Biochemist: The target is the BnaA01g32690D protein: MEGGEEAGAEIMVDSKDLQQQSKALDKLTDRVEDRQLDSNRVQSAMASIAASREADLNAKRLREKELASVKINAADVELIVNELELEKNVVERTLREHKGDAVAATRELLSRYPL

The starting nanobody, numbered sequentially, is: QVQLQESGGGLVQAGGSLRLSCAASGNISLFARMGWYRQAPGKEREFVASIKLLGKEKYADSVKGRFTISRDNAKNTVYLQMNSLKPEDTAVYYCAVRTFRGARYPEPGYYWGQGTQVTVSS

Co-folded model of the target and the binder:
């Protein structure tokens, strides 16, 4: 078994992968961790996850604020909505992501919603 | 700046066919709705047909079943196939296109061609 020399966990995982995979090693025993989880390590991991989540939320708020300030032409919004039969909010956001460039926004929306 | 070049008009006998073309060019590489209007002497300009970027068509009742609109987005060209022509179809036909304006450019979103004459003799 080649696990990186290793024989460990992670995290990872897995995409999720996580789940099954690893465990493969069955008959085995595997990377069977001690049943005793260190309370401090669990708490530290949870704190790290919470901090990462808060940072993600703050970055999202900042991006939303920046996008809201981008000027777009209401006539372009209306035209794209009518031409592509998409929701106004989707069109407005895409226009803002392209700094008001209606051609670029329309090309992206066409690739995202081909029908 | 958008330029529209119409072609395909002319004189035709009643019952005949013509195909109009309008090529759009300029600093805009993607156009929204394209279409055709017409104006007969003594009348107001009237809608004939239009086609959206995704291909949805609309027709005036007076031409349904006889005219077919289409577009080639790679060439930015709109076409009007006119079949079963009648003397009442005699008019100057105008190409029209809708363009995107952009946040910085307050230019109009409509452009018209100069028109092409269609004359249907009985």
């Amino acid at each position: 078994m080649e696990g990186g020399e290793e024989a460990g966990a992670e995290i990872m995982v897995d995409s999720k992968d996580l789940q099954q995979q690893s465990k493969a090693l069955d008959k085995l025993t595997d990377r069977v961790e001690d049943r005793q989880l260190d309370s401090n390590r669990v708490q530290s991991a949870m704190a790290s996850i919470a901090a990462s989540r808060e940072a993600d939320l703050n970055a999202k708020r900042l991006r939303e604020k920046e996008l809201a300030s981008v000027k777009i032409n209401a006539a372009d919004v209306e035209l794209i909505v009518n031409e592509l039969e998409l929701e106004k909010n989707v069109v407005e956001r895409t226009l803002r992501e392209h700094k008001g460039d209606a051609v670029a926004a329309t090309r992206e929306l066409l690739s995202r919603y081909p029908l | 700046q958008v330029q529209l070049q119409e072609s395909g008009g002319g004189l035709v006998q009643a019952g005949g066919s013509l195909r109009l073309s309008c090529a759009a060019s300029g600093n805009i590489s993607l156009f929204a709705r394209m279409g055709w209007y017409r104006q007969a002497p003594g009348k107001e300009r009237e809608f004939v047909a239009s086609i959206k970027l995704l291909g949805k068509e609309k027709y005036a009742d007076s031409v349904k079943g006889r005219f077919t609109i289409s577009r080639d987005n790679a060439k930015n060209t709109v076409y009007l196939q006119m079949n079963s022509l009648k003397p009442e179809d005699t008019a100057v036909y105008y190409c029209a296109v809708r363009t995107f304006r952009g946040a910085r450019y307050p230019e109009p979103g409509y452009y018209w061609g100069q028109g092409t004459q269609v004359t249907v003799s009985s």

All structures and binding changes here come from computer predictions, not measurements.

Should glycine in place of the binder's Ser29 be avoided?

Structural biologist: Yes, predicted binding drops. This CDR1 serine hydrogen-bonds to the target's Arg107. Glycine has no hydroxyl to offer, and the variant finds no reliable pose.

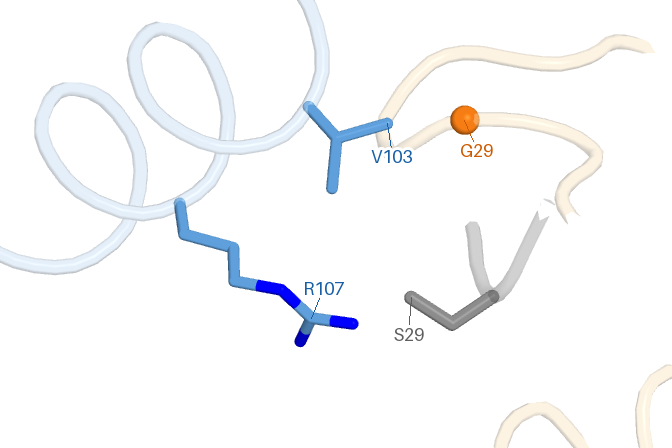
Glycine in place of Ser29, overlaid on the earlier pose near target Val103 and Arg107, with old side chains gray, new ones orange and target residues blue. Dashes in these pictures mark polar contacts in a single prediction; the text counts only contacts that most of the models share.

Biochemist: Does serine in place of the binder's Gly102 favour or disfavour binding?

Structural biologist: It disfavours predicted binding. The glycine's backbone, in CDR3, hydrogen-bonds to target Asn73 and Asp76. With serine the pose is uncertain; perhaps a side chain crowds this close approach.

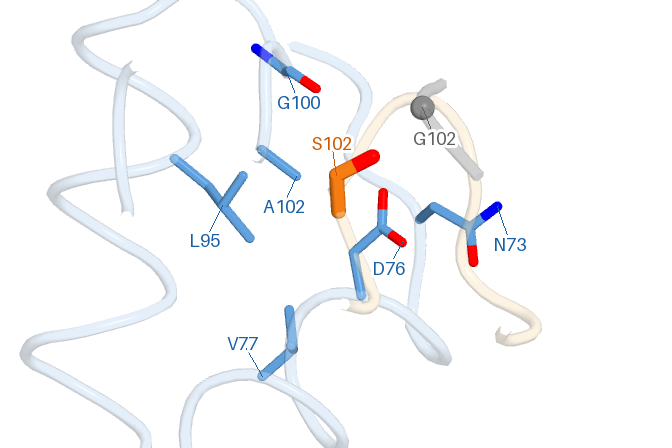
Serine in place of Gly102, overlaid on the earlier pose near target Asn73 and Asp76.

Biochemist: Is binding gained or reduced with tyrosine in place of the binder's Phe100?

Structural biologist: Reduced, in the prediction. This CDR3 ring rests against target Leu79, Ile80, Ala102 and Thr106. Tyrosine gives no dependable pose, possibly because its hydroxyl suits that largely nonpolar patch poorly.

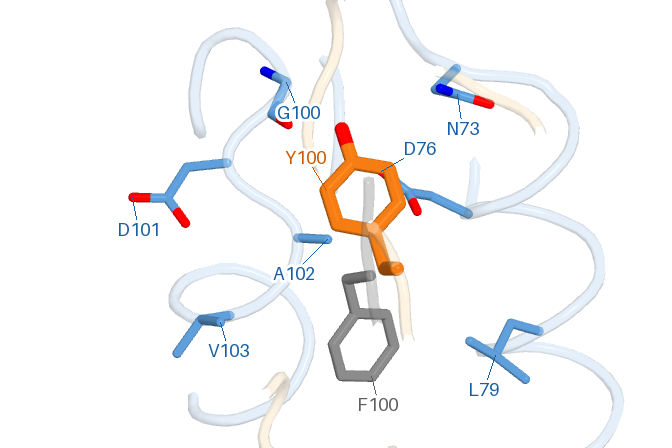
Tyrosine in place of Phe100, overlaid on the earlier pose near target Leu79 and Ala102.

Biochemist: Should we avoid serine in place of Arg33 in CDR1?

Structural biologist: No, it boosts predicted binding greatly. Arginine hydrogen-bonds to target Glu83 only through its backbone. Serine keeps that bond and adds a side-chain one, so a short hydroxyl group seems to fit better than a long positive chain. This variant becomes the reference for comparison.

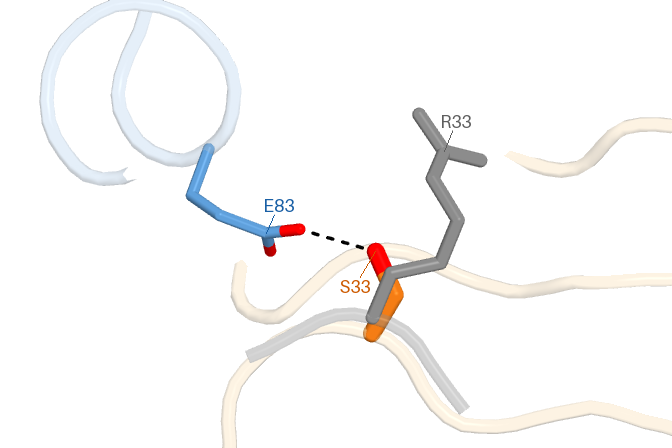
Serine in place of Arg33, beside target Glu83.

Biochemist: Comment on isoleucine in place of Phe100 together with arginine in place of Pro108, both in CDR3.

Structural biologist: The pair strongly disfavours modelled binding. Isoleucine loses the ring's contacts with target Ile80 and Glu83. Proline grazes target Asp76, while arginine finds no lasting partner. The binder's Ala32 also leaves target Leu79. This variant cannot apportion the blame.

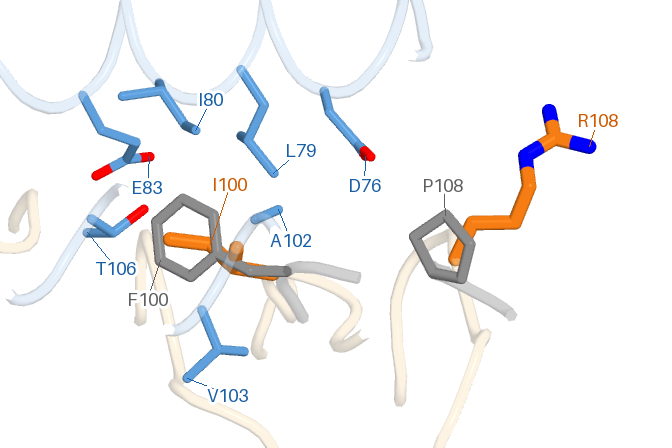
Isoleucine in place of Phe100 and arginine in place of Pro108, with target Asp76, Ile80 and Glu83.

Biochemist: Is binding gained or reduced with arginine in place of the binder's Ser29?

Structural biologist: The model says reduced. The hydrogen bond to target Arg107 gives way to a glancing contact. Like charges may repel, but glycine also fares badly, so the missing hydroxyl is the simpler explanation.

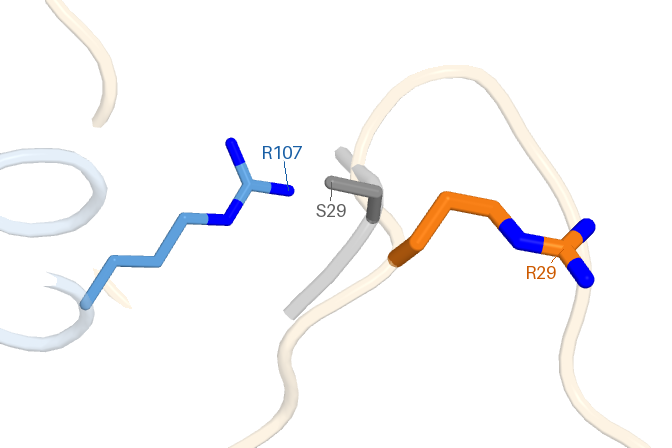
Arginine in place of Ser29, beside target Arg107.

Biochemist: Should isoleucine in place of CDR1's Leu30, with leucine in place of CDR3's Arg98, be avoided?

Structural biologist: No, predicted binding rises. Residue 30 shifts from target Val103 and Thr106 to Arg107. Residue 98 still touches target Leu79, now as a nonpolar partner. That may help, though neither change is tested alone. Both enter the reference.

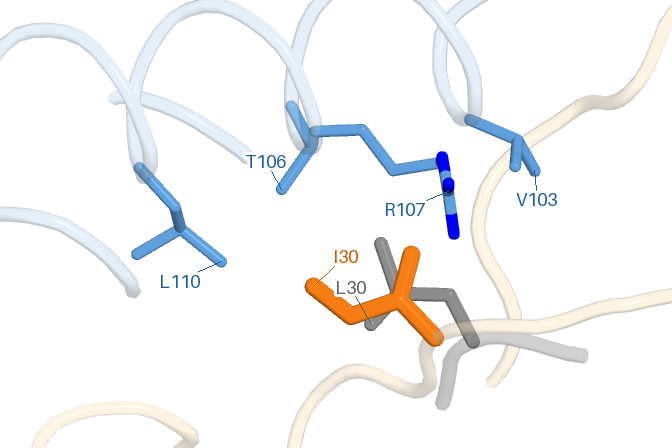
Isoleucine in place of Leu30, with target Val103, Thr106 and Arg107.

Biochemist: Does leucine in place of the binder's Phe100 favour binding?

Structural biologist: It disfavours computed binding. Like isoleucine, it retains target Leu79, Ala102, Val103 and Thr106 but misses Ile80 and Glu83. Small gains elsewhere apparently cannot replace the ring's reach.

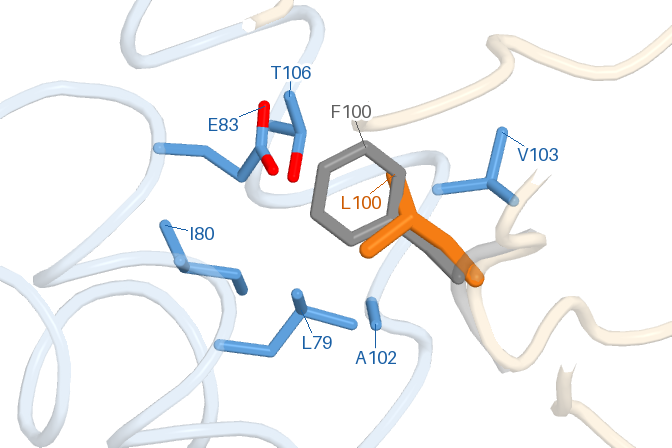
Leucine in place of Phe100, with target Leu79, Ile80 and Glu83.

Biochemist: Is binding gained or reduced with leucine in place of CDR1's Ala32 plus arginine in place of CDR2's Lys56?

Structural biologist: Sharply reduced, the model predicts. Leucine touches target Leu79 and Glu83 as alanine does, and arginine turns a faint contact with target Glu85 into a salt bridge. However, the binder's Arg101 loses its bridge to target Asp76, and Phe100 leaves target Glu83. Added bulk may displace CDR3.

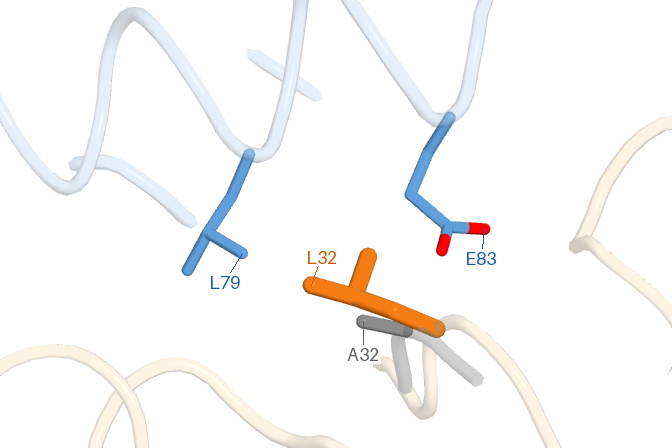
Leucine in place of Ala32, beside target Leu79 and Glu83.

Biochemist: Should isoleucine in place of Leu53 in CDR2 be avoided?

Structural biologist: Yes, expected binding falls. The backbone bond to target Glu83 survives, but the side chain trades target Leu84 for Leu110. Branching nearer the backbone may spoil the fit.

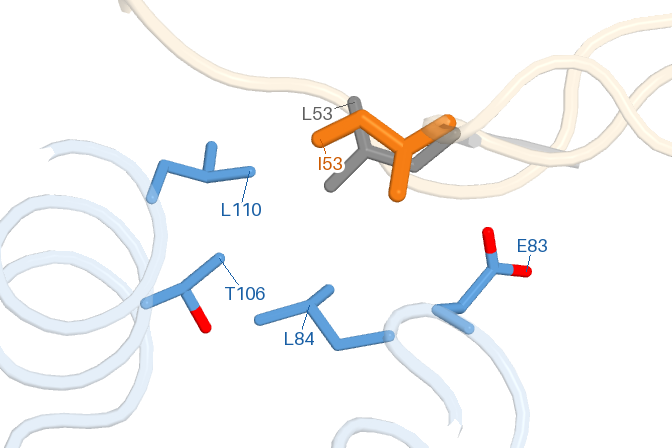
Isoleucine in place of Leu53, with target Glu83, Leu84 and Leu110.

Biochemist: Does proline in place of CDR3's Ala103 favour or disfavour binding?

Structural biologist: Neither, in the prediction. Proline sits against target Asp101, which alanine only brushes, but the closer contact brings no clear benefit. The reference keeps alanine.

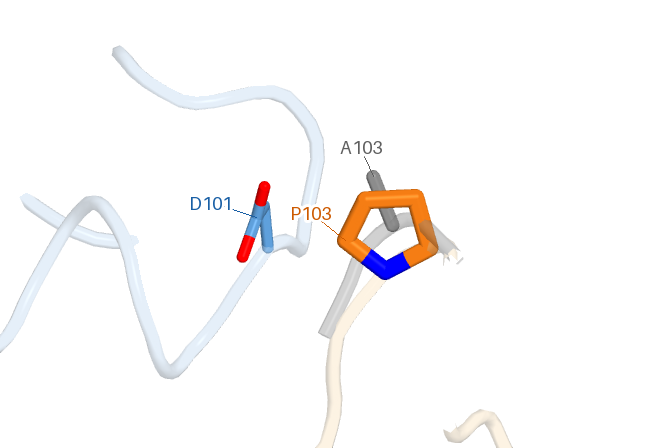
Proline in place of Ala103, beside target Asp101.

Biochemist: Is binding gained or reduced with serine in place of CDR2's Lys52?

Structural biologist: Neither; predicted binding is about unchanged. Serine gives up most of lysine's contact with target Glu83. The binder's Leu54 perhaps compensates, gaining a backbone bond to that glutamate and contact with target Glu85. Lysine stays.

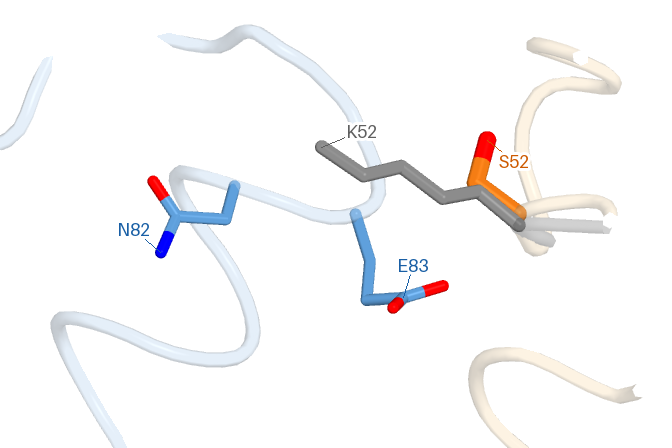
Serine in place of Lys52, beside target Asn82 and Glu83.

Biochemist: Should we avoid arginine in place of the binder's Pro108 on its own?

Structural biologist: Yes, predicted binding drops steeply, with no trustworthy pose. Proline hardly meets target Asp76, so contacts don't explain this. Its rigid ring may hold CDR3 in shape.

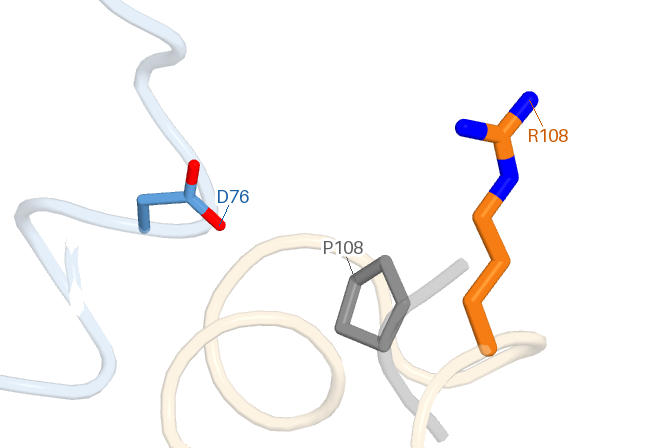
Arginine in place of Pro108, overlaid on the earlier pose near target Asp76.

Biochemist: Comment on that same change combined with leucine in place of the binder's Phe100.

Structural biologist: It heavily disfavours modelled binding, again without a settled pose. The ring's broad packing and the proline's rigidity both go, and each change is harmful alone.

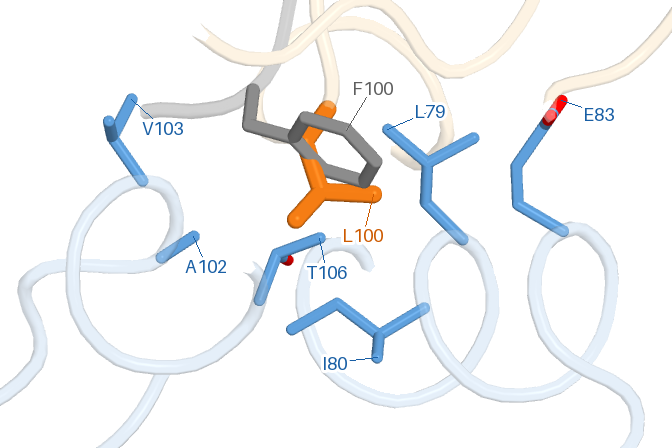
Leucine in place of Phe100, overlaid on the earlier pose near target Leu79, Ile80 and Glu83.

Biochemist: Is binding gained or reduced with just arginine in place of the binder's Lys56?

Structural biologist: Gained, by prediction. Arginine's longer reach probably allows the salt bridge to target Glu85, which lysine scarcely touches. The binder's Lys52 now also bridges to that glutamate and meets target Asn82, while Leu54 gains a backbone bond to target Glu83. This becomes the reference, and it implicates leucine at 32 in the earlier pair's loss.

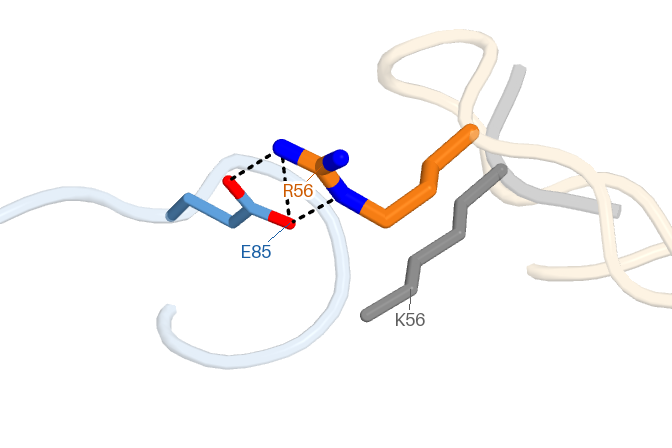
Arginine in place of Lys56, beside target Glu85.

Biochemist: Should isoleucine in place of the binder's Leu53, with phenylalanine in place of its Arg101, be avoided?

Structural biologist: Yes, computed binding falls a long way, leaving no credible pose. In the reference, Leu53 touches target Leu84, and Arg101 in CDR3 has a salt bridge to target Asp76 and backbone bonds to target Ala102 and Val103. Phenylalanine cannot pair charges, though either change could contribute.

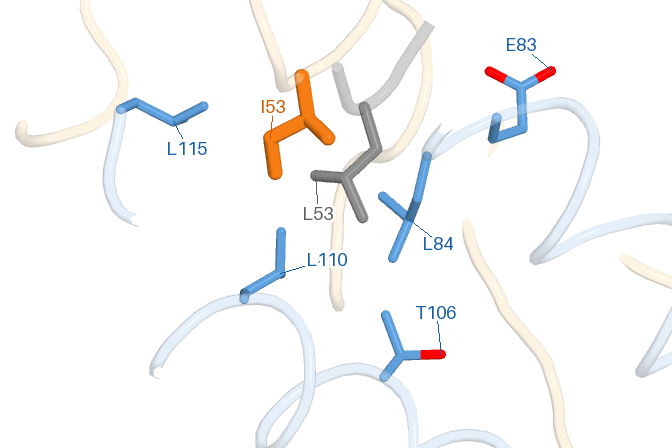
Isoleucine in place of Leu53, overlaid on the earlier pose near target Glu83 and Leu84.

Biochemist: On this reference, does isoleucine in place of Leu53 alone favour or disfavour binding?

Structural biologist: It disfavours predicted binding. Contact with target Leu84 again disappears, as do the recent gains at the binder's Lys52 and Leu54. The drop is smaller than the pair's, suggesting that replacing Arg101 adds its own cost.

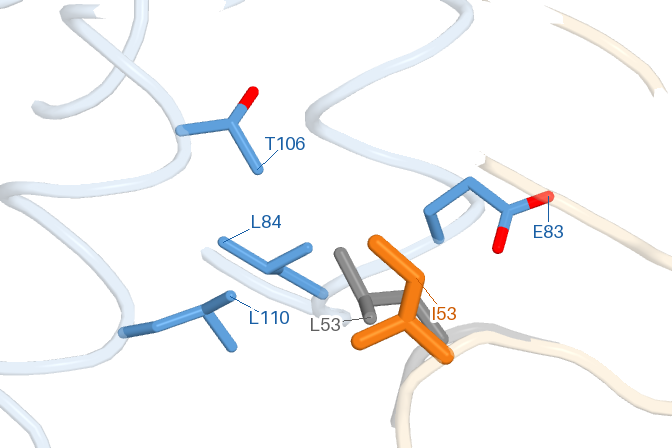
Isoleucine in place of Leu53, with target Glu83 and Leu84.

Biochemist: Is binding gained or reduced with tyrosine in place of both Ala32 and Arg101 on the binder?

Structural biologist: Greatly reduced in the model, with no convincing pose. One ring may crowd target Leu79 and Glu83, where alanine fits, and the other removes the charge facing target Asp76. Their effects cannot be separated here.

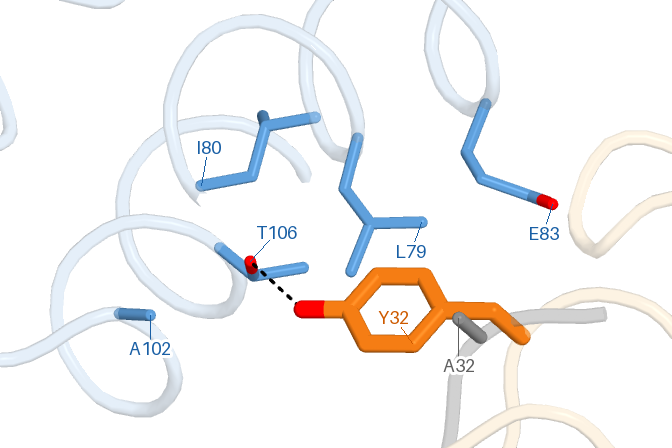
Tyrosine in place of Ala32, overlaid on the earlier pose near target Leu79 and Glu83.

Biochemist: Which design comes out best overall?

Structural biologist: The one carrying Ile30, Ser33, Arg56 and Leu98, with a confidently modelled interface and far better predicted binding than the start: QVQLQESGGGLVQAGGSLRLSCAASGNISIFASMGWYRQAPGKEREFVASIKLLGREKYADSVKGRFTISRDNAKNTVYLQMNSLKPEDTAVYYCAVLTFRGARYPEPGYYWGQGTQVTVSS

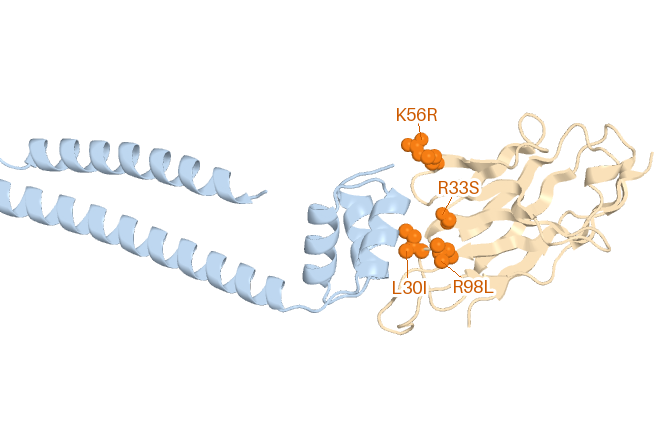
The final complex, with the target pale blue, the binder pale orange and the changed side chains as orange spheres.

Biochemist: What does this target want from a binder?

Structural biologist: The predictions favour nonpolar packing flanked by partners for its acidic residues. The binder's Phe100 covers the patch around target Leu79 and Ile80, and neither leucine nor tyrosine matches it. Binder Leu98 also meets target Leu79, Ile30 ends up against target Leu110, and Leu53 suits target Leu84 better than isoleucine does.

Target Glu83 takes backbone bonds from CDR1 and CDR2 and favours a small hydroxyl side chain at binder position 33. Target Glu85 and Asp76 pair with the binder's Arg56 and Arg101.

The predictions argue against replacing the binder's Pro108, Gly102 or Ser29, although that serine's bond is not evident in the final model. Bulk at 32 and aromatics at 101 also look unfavourable, on evidence from paired changes. Binder positions 52 and 103 appear more tolerant, though 52 is tested only before it bridges to target Glu85.